The target is a three-helix bundle dimerization domain-containing protein from an unclassified Rathayibacter, possibly a single domain of it: MPDDVNLDQIVSEVSARLRTRFPDRPAAEVESAVQAELDALAGRPVQDYLSVLTERAAKSRLKKSHPDA

The starting binder is an antibody Fv: VH: EVKLLESGGGLVQPGGSLKLSCAASGFLFRLHDMNWVRQAPGKGLEWIGEIKGDGSTINYTPSLKDKFIISRDNAKNTLYLQMIKVRSEDTALYYCVRSRGYLKMFLSWGQGTLVTVSA VL: QAVVTQESALTTSPGETVTLTCRSSTGAVTTSHYANWVQEKPDHLFTGLIGGTSNRIPGVPARFSGSLIGDKAALTITGAQTEDEAIYFCALYYNNYWVFGGGTKLTVL

Here is the predicted structure of the unmutated complex.
């Protein structure tokens, strides 16, 4: 399993990039989506490219959902 | 370095109340579910409850639901446990435990704070 | 409420492989119980070892492994060391709450 401090850093960096792409979404919602997708991937045997795969998955999740205030 | 430091323990009379704190550092507190676990003298561990990283959901052991209130303040990186109408059976070391919710792993434990309920 | 059962005590020797088990009163332990293993050393020093059945927590020695064996969760120590003498607790998840086992005292002679 990856170092959990590294996982926190991935969440922070991916969330920052996705907040730029989804400026109308609450920052906490973007972060929650990134966290959920990262944690799903980090539990699997294949650990390579976690940041890229997390960003792709979180972006897809955010596109499918609408802002809910 | 991950640190979890519990405080607020001490002597309390039966029927009293007490609020415990856990100061967290070395990780992004808001990204982690937090848990309270206790250990009575000479006994094993009892999970009290958890609060999700964003504070959205709080779960308790069913038999303990009305005895405790868990809360967190993400601006202060602090987890809380409010104890209500304490009984002698509540005498224990109380531990703050960090977990990662989706993975459901208990990652880090504090040193505990002792609560003694004495008539 | 579910009851989680562990061996009360086990004895092993340095270099031996020992397996601790964790049983649920509700039936077979599955990956949905997310078994965790935690080590207690004197005085009340708790260290997480395994979570999610088999995921080793960072920094935990490779001799510790988690699995499902039959209907139980298991912690295996491959090549036990004297410093592994401790009490080991498992915890199982029941949809929205955790139950700890009573703990296994492992003696390494």
């Amino acid at each position: 399993m990856p170092d959990d401090v590294n996982l926190d850093q991935i969440v922070s960096e991916v969330s920052a990039r996705l907040r730029t792409r989804f400026p109308d979404r609450p920052a906490a919602e973007v972060e929650s989506a990134v966290q959920a997708e990262l944690d799903a991937l980090a539990g699997r045997p294949v650990q390579d490219y976690l940041s890229v795969l997390t960003e792709r998955a979180a972006k897809s999740r955010l596109k499918k959902s609408h802002p809910d205030a | 370095e991950v640190k979890l430091l519990e405080s607020g323990g001490g002597l309390v009379q039966p029927g009293g109340s007490l609020k415990l704190s856990c100061a967290a550092s070395g990780f992004l507190f808001r990204l982690h579910d937090m848990n309270w676990v206790r250990q009575a003298p000479g006994k094993g561990l009892e999970w009290i409850g958890e609060i999700k990283g964003d504070g959205s959901t709080i779960n308790y052991t069913p038999s303990l639901k009305d005895k405790f209130i868990i809360s967190r303040d993400n601006a202060k990186n602090t987890l809380y446990l409010q104890m209500i109408k304490v009984r002698s059976e509540d005498t224990a070391l109380y531990y703050c435990v960090r977990s990662r919710g989706y993975l459901k792993m208990f990652l880090s434990w504090g040193q505990g704070t002792l609560v003694t309920v004495s008539a | 409420q579910a009851v989680v059962t562990q061996e009360s005590a086990l004895t092993t020797s340095p270099g031996e492989t020992v397996t601790l088990t964790c049983r649920s009163s509700t039936g077979a332990v599955t990956t949905s119980h997310y078994a965790n293993w935690v080590q207690e050393k004197p005085d009340h020093l708790f260290t997480g070892l395994i979570g999610g059945t088999s995921n080793r927590i960072p920094g935990v020695p490779a001799r510790f492994s988690g699995s499902l064996i039959g209907d139980k969760a298991a912690l295996t120590i491959t090549g036990a060391q004297t410093e592994d003498e401790a009490i080991y607790f498992c915890a199982l998840y029941y949809n929205n709450y955790w139950v700890f086992g009573g703990g296994t005292k492992l003696t390494v002679l």

The site comprises target helix residues Asp4, Leu7, Asp8, Val11, Ser12, Glu31, Gln35, Leu38, Asp39 and Leu50, and loop residues Met1, Pro2, Asp3, Ala42, Gly43 and Gln47. All structures and binding changes here are computed predictions, not laboratory measurements. Binder residues are marked VH or VL and numbered sequentially along each chain. Each step mutates the parent, the best design so far. The starting antibody has no reliably modelled position on the target.

## Step 1: VH His32

Should aspartate be adopted in place of VH His32, the target is predicted to be held more weakly. Neither version docks convincingly, though added negative charge in CDR-H1 plausibly suits this acidic site poorly.

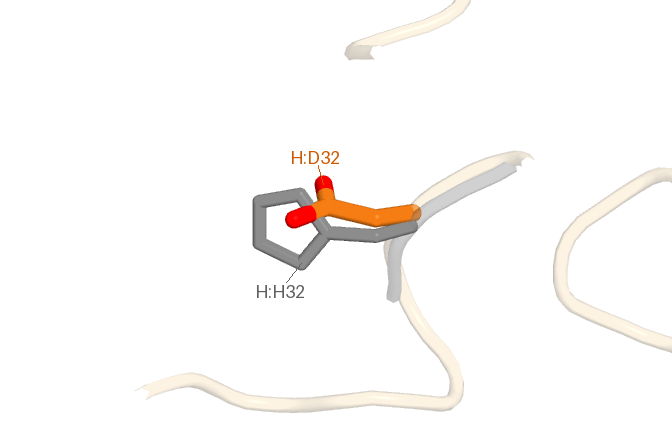
Aspartate (orange) in place of VH His32 (gray), with the parent overlaid on the new pose and no target residue (otherwise blue) near enough to draw. Here and below, any dashes link polar atoms that lie close in one sampled model; some don't hold up in repeat predictions, and the text doesn't count them.

## Step 2: VH Phe27 and Leu31

With tryptophan in place of VH Phe27 and tyrosine in place of VH Leu31, predicted affinity is lower than the parent's. Both mutations enlarge CDR-H1 side chains, but no dependable contacts explain the loss.

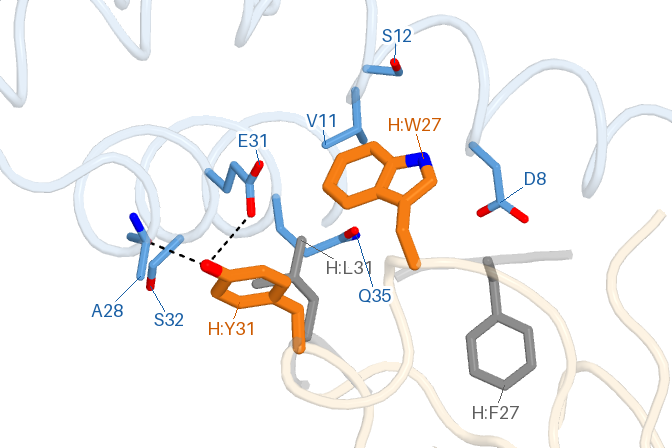
VH Trp27 and Tyr31 near target Asp8, Val11 and Glu31, with the parent overlaid.

## Step 3: VH Arg98

Introduced into the parent, lysine in place of VH Arg98 produces essentially no change in predicted binding. CDR-H3 keeps its positive charge, the placement remains uncertain, and the parent stays.

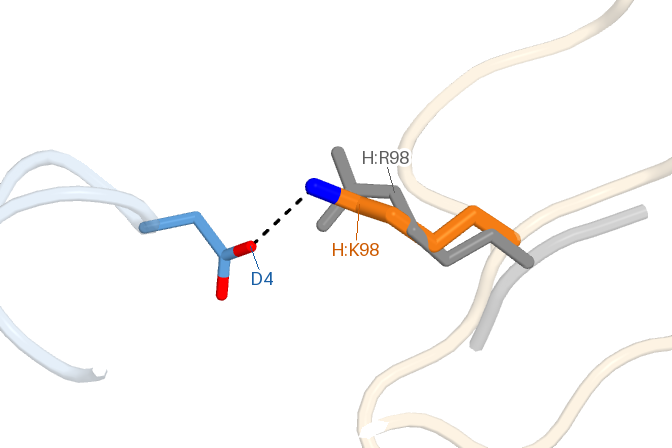
Lysine in place of VH Arg98, beside target Asp4.

## Step 4: VH Tyr102 and Leu103

With tryptophan in place of VH Tyr102 and glycine in place of VH Leu103, modelled binding trails the parent's. One CDR-H3 side chain grows while its neighbour disappears, and the structures are too uncertain to implicate either.

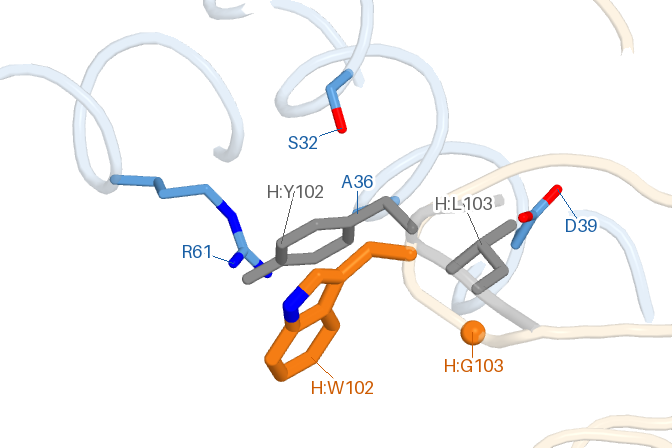
VH Trp102 and Gly103 near target Ser32, Ala36 and Asp39, with the parent overlaid.

## Step 5: VH Leu31 and Tyr102

The binder bearing proline in place of VH Leu31 and tryptophan in place of VH Tyr102 is expected to engage the target less tightly than the parent. Proline could distort CDR-H1, but there is no trustworthy complex to support this.

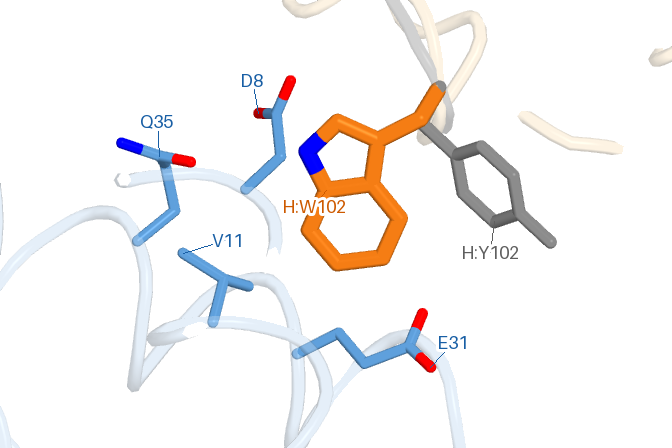
VH Trp102 with target Asp8, Val11, Glu31 and Gln35, and the parent overlaid.

## Step 6: VH Arg98 and VL Pro58

For lysine in place of VH Arg98 with serine in place of VL Pro58, computed binding is tighter, and this variant becomes the parent. A credible complex emerges: VH Lys98 forms a salt bridge with target Asp4, while VL Ser58, in CDR-L2, grazes target Met1, Pro2 and Asp3. Since the lysine alone is neutral, the serine appears necessary for the gain, by itself or in concert with it. Removing proline may let the loop adapt to the target's N-terminus.

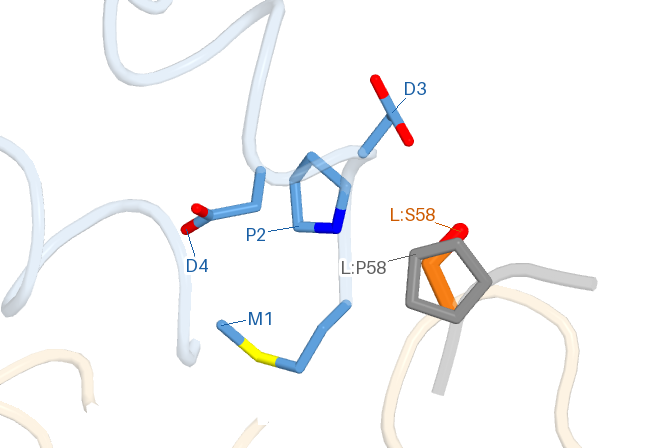
Serine in place of VL Pro58, beside target Met1 to Asp4.

## Step 7: VH His32 and Tyr102

Should asparagine be adopted in place of VH His32 and isoleucine in place of VH Tyr102, a weaker hold is predicted. In the parent, the histidine hydrogen-bonds to target Asp4 and Asp8. The tyrosine hydrogen-bonds to target Ser32 and lies against target Gln35, Ala36 and Asp39. The variant cannot be placed reliably, and either mutation could be responsible.

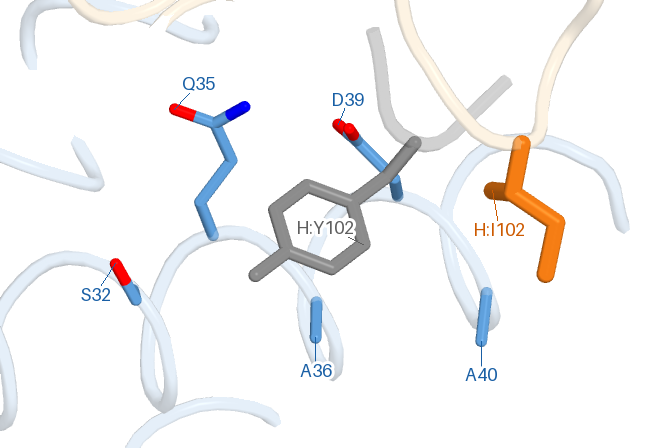
Isoleucine in place of VH Tyr102, near target Ser32, Gln35, Ala36 and Asp39.

## Step 8: VH Arg100 and Leu107

With methionine in place of VH Arg100 and isoleucine in place of VH Leu107, predicted affinity is far lower. The parent's arginine forms salt bridges with target Asp4, Asp8 and Asp39, and its leucine rests on target Asp4. The variant has no well-defined binding position. Neutral methionine cannot balance that acidic cluster, a likely cause, although the two mutations are not separated.

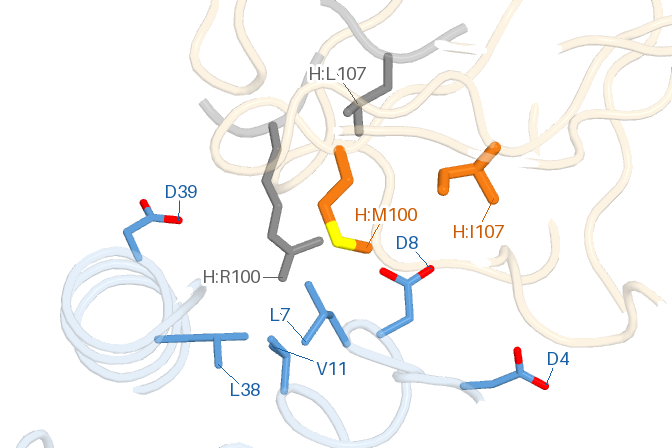
VH Met100 and Ile107 near target Asp4, Leu7, Asp8 and Asp39.

## Step 9: VH Leu28 and VL Ser58

Introduced together, phenylalanine in place of VH Leu28 and valine in place of VL Ser58 produce a predicted loss in binding. The parent's leucine contacts target Asp8 and hydrogen-bonds to it through the backbone, while its serine skims the target's N-terminus. Either a bulky ring or a branched nonpolar group might fit poorly, but the variant's docking is too uncertain to tell.

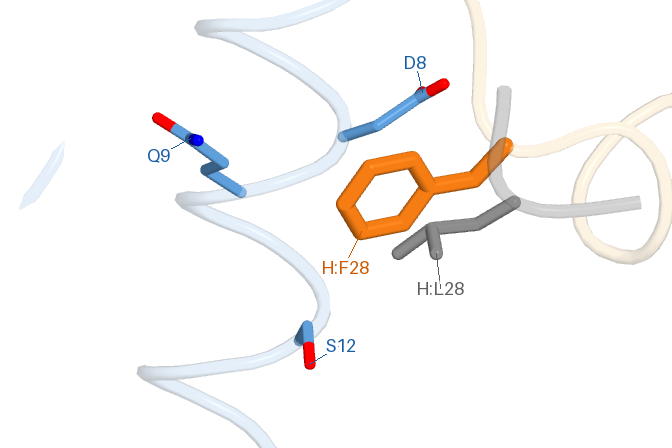
Phenylalanine in place of VH Leu28, near target Asp8, Gln9 and Ser12.

## Step 10: VH Tyr102

With phenylalanine in place of VH Tyr102, modelled binding resembles that of the parent, which is retained. The ring still covers target Gln35, Ala36 and Asp39. The hydrogen bond to target Ser32 disappears, as does the backbone bond from VH Leu28 to target Asp8, suggesting that neither contributes much.

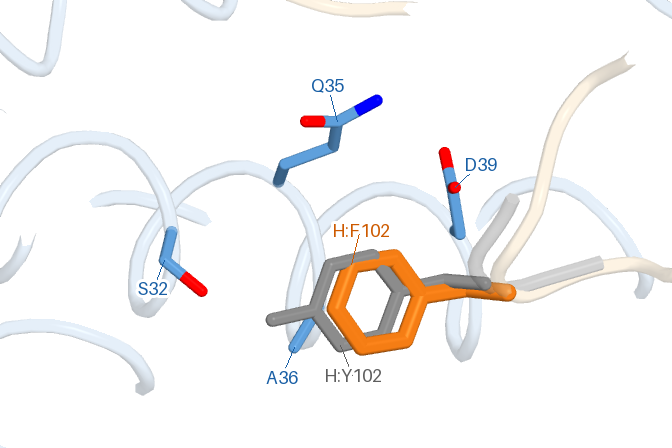
Phenylalanine in place of VH Tyr102, beside target Ser32, Gln35, Ala36 and Asp39.

## Step 11: VH Met105

The binder bearing valine in place of VH Met105 is expected to engage the target more tightly, and is carried forward. Both side chains lean on target Met1, so the contacts do not explain the gain. Compact valine may give up less conformational freedom on binding than flexible methionine.

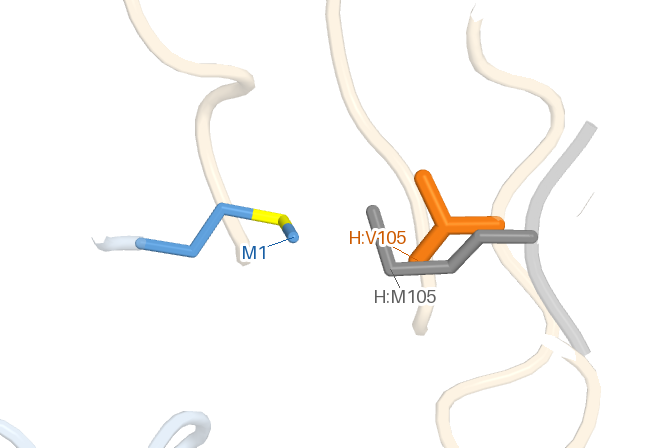
Valine in place of VH Met105, beside target Met1.

## Step 12: VH Leu31

For serine in place of VH Leu31, computed binding is far weaker. The leucine nestles among target Asp8, Val11, Glu31 and Gln35, whereas the serine variant finds no convincing placement. A small polar side chain probably cannot cover the target's valine and the aliphatic portions of its neighbours.

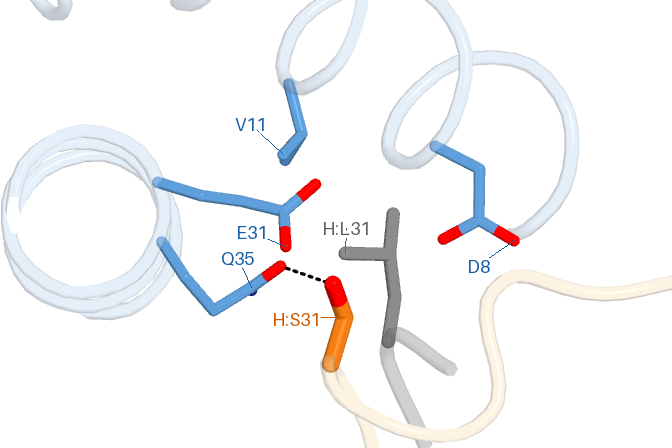
Serine in place of VH Leu31, near target Asp8, Val11, Glu31 and Gln35.

## Step 13: VH Leu28

Should asparagine be adopted in place of VH Leu28, the target is predicted to be held more weakly. Both residues sit against target Asp8, leaving the loss unexplained by contacts. Because they are similar in size, the position may prefer an aliphatic side chain to an amide.

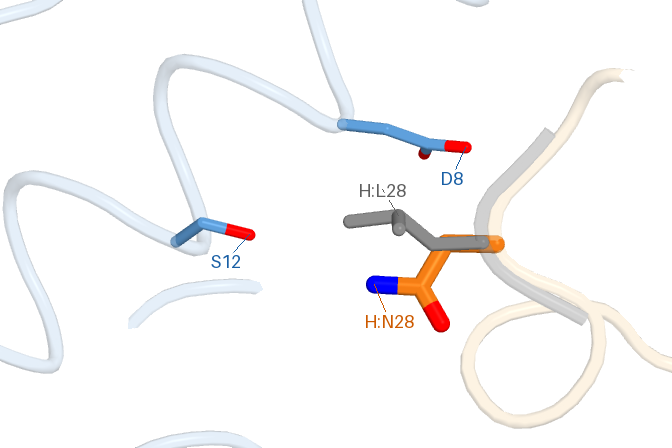
Asparagine in place of VH Leu28, near target Asp8 and Ser12.

## Step 14: VL Ser58

With glycine in place of VL Ser58, predicted affinity is lower. In the current parent the serine rests against target Asp3. Glycine only brushes target Met1, and VH Val105 loses its own contact with that methionine. A small side chain here may therefore help seat the target's N-terminus against both antibody chains.

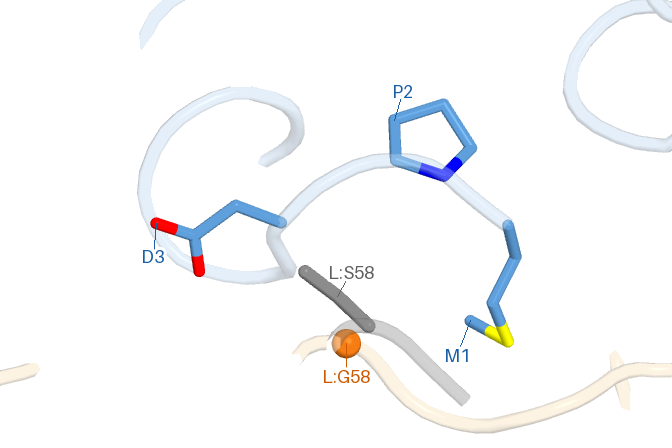
Glycine in place of VL Ser58, near target Met1, Pro2 and Asp3.

## Step 15: VH Tyr102

Introduced into the parent, glycine in place of VH Tyr102 produces a predicted gain in binding and is kept. The hydrogen bond to target Ser32 and the packing along target Gln35, Ala36 and Asp39 give way to a faint contact with that aspartate. Lost contacts do not account for a gain, but glycine may let CDR-H3 adopt a more favourable backbone conformation. The ring seems dispensable despite the surface it covers.

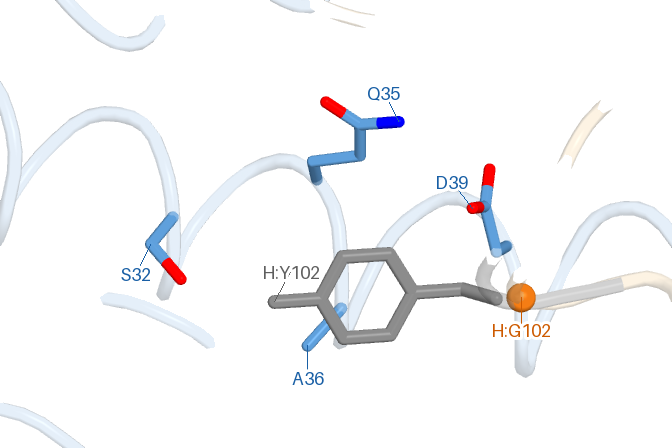
Glycine in place of VH Tyr102, near target Ser32, Gln35, Ala36 and Asp39.

## Step 16: VH Leu28 and Leu103

With isoleucine in place of VH Leu28 and tryptophan in place of VH Leu103, modelled binding surpasses the parent's, and both are kept. The isoleucine preserves the packing and backbone hydrogen bond at target Asp8. Whereas VH Leu103 meets target Met1, Asp39 and Ala42, tryptophan spans a nonpolar patch of target Met1, Pro2, Leu7, Leu38, Ala42 and Leu50.

Nearby, VH Arg100 releases target Asp39 and gains a hydrogen bond to the backbone of target Asp4, while VH His32 stops packing against target Asp8. Burial of the indole is a plausible source of the gain, but neither mutation is tested alone.

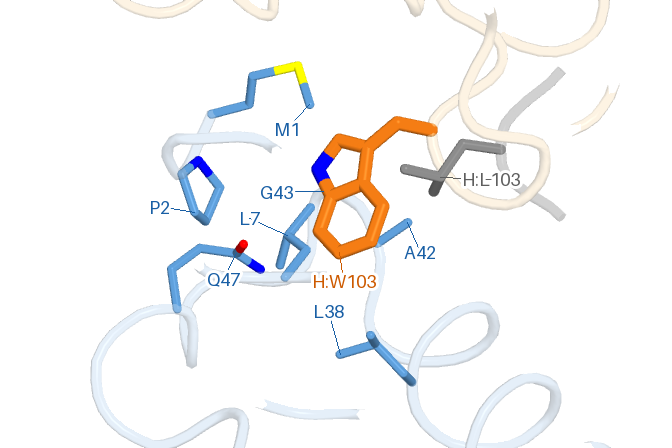
Tryptophan in place of VH Leu103, among target Met1, Pro2, Leu7, Leu38 and Ala42.

## Step 17: VH Leu31

The binder bearing glutamate in place of VH Leu31 is expected to engage the target far less tightly than the parent. The leucine fits against target Asp8, Val11 and Glu31, but with glutamate no dependable complex forms. A carboxylate would presumably be repelled by the acidic residues and, like serine, cover the valine poorly.

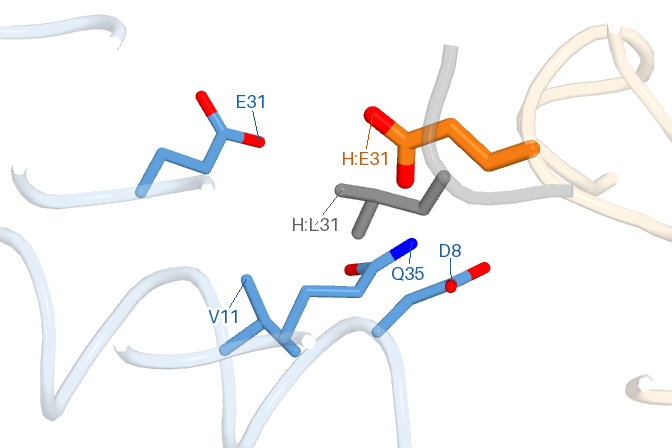
Glutamate in place of VH Leu31, near target Asp8, Val11, Glu31 and Gln35.

## The resulting interface

The best design comes from step 16 and carries VH Ile28, Lys98, Gly102, Trp103 and Val105 with VL Ser58: VH: EVKLLESGGGLVQPGGSLKLSCAASGFIFRLHDMNWVRQAPGKGLEWIGEIKGDGSTINYTPSLKDKFIISRDNAKNTLYLQMIKVRSEDTALYYCVKSRGGWKVFLSWGQGTLVTVSA VL: QAVVTQESALTTSPGETVTLTCRSSTGAVTTSHYANWVQEKPDHLFTGLIGGTSNRISGVPARFSGSLIGDKAALTITGAQTEDEAIYFCALYYNNYWVFGGGTKLTVL

Its interface is modelled with confidence, and its predicted binding far exceeds that of the starting antibody.

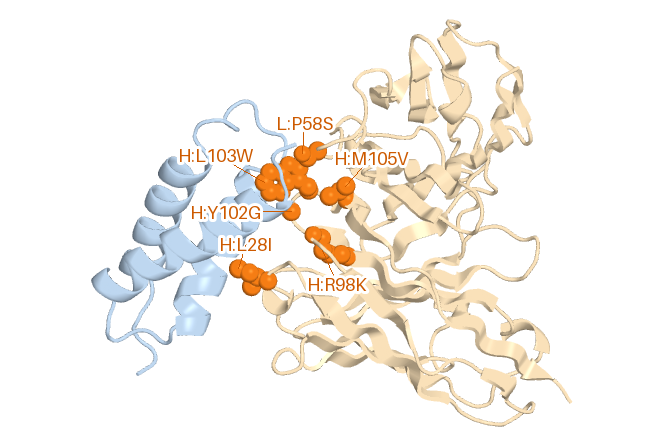
The final complex, with the target pale blue, the binder pale orange and side chains that differ from the start as orange spheres.

The predictions favour positive charges and hydrogen-bond donors facing the target's acidic helices. VH Lys98 pairs with target Asp4, VH Arg100 with target Asp4 and Asp8, and VH Arg30, which is never varied, with target Glu31. VH His32 adds a hydrogen bond to target Asp4.

They also favour nonpolar packing around those charges: VH Leu31 against target Val11, an aliphatic residue at VH 28, compact VH Val105 beside target Met1, and probably a large aromatic at VH 103. VH Leu107 and the backbone of VL Arg56 also meet target Met1. Glycine is preferred at VH 102 and serine at VL 58.

The changes they disfavour are serine or glutamate at VH 31, aspartate at VH 32, asparagine at VH 28, glycine at VL 58 and, on the evidence of a paired mutation, loss of the positive charge at VH 100.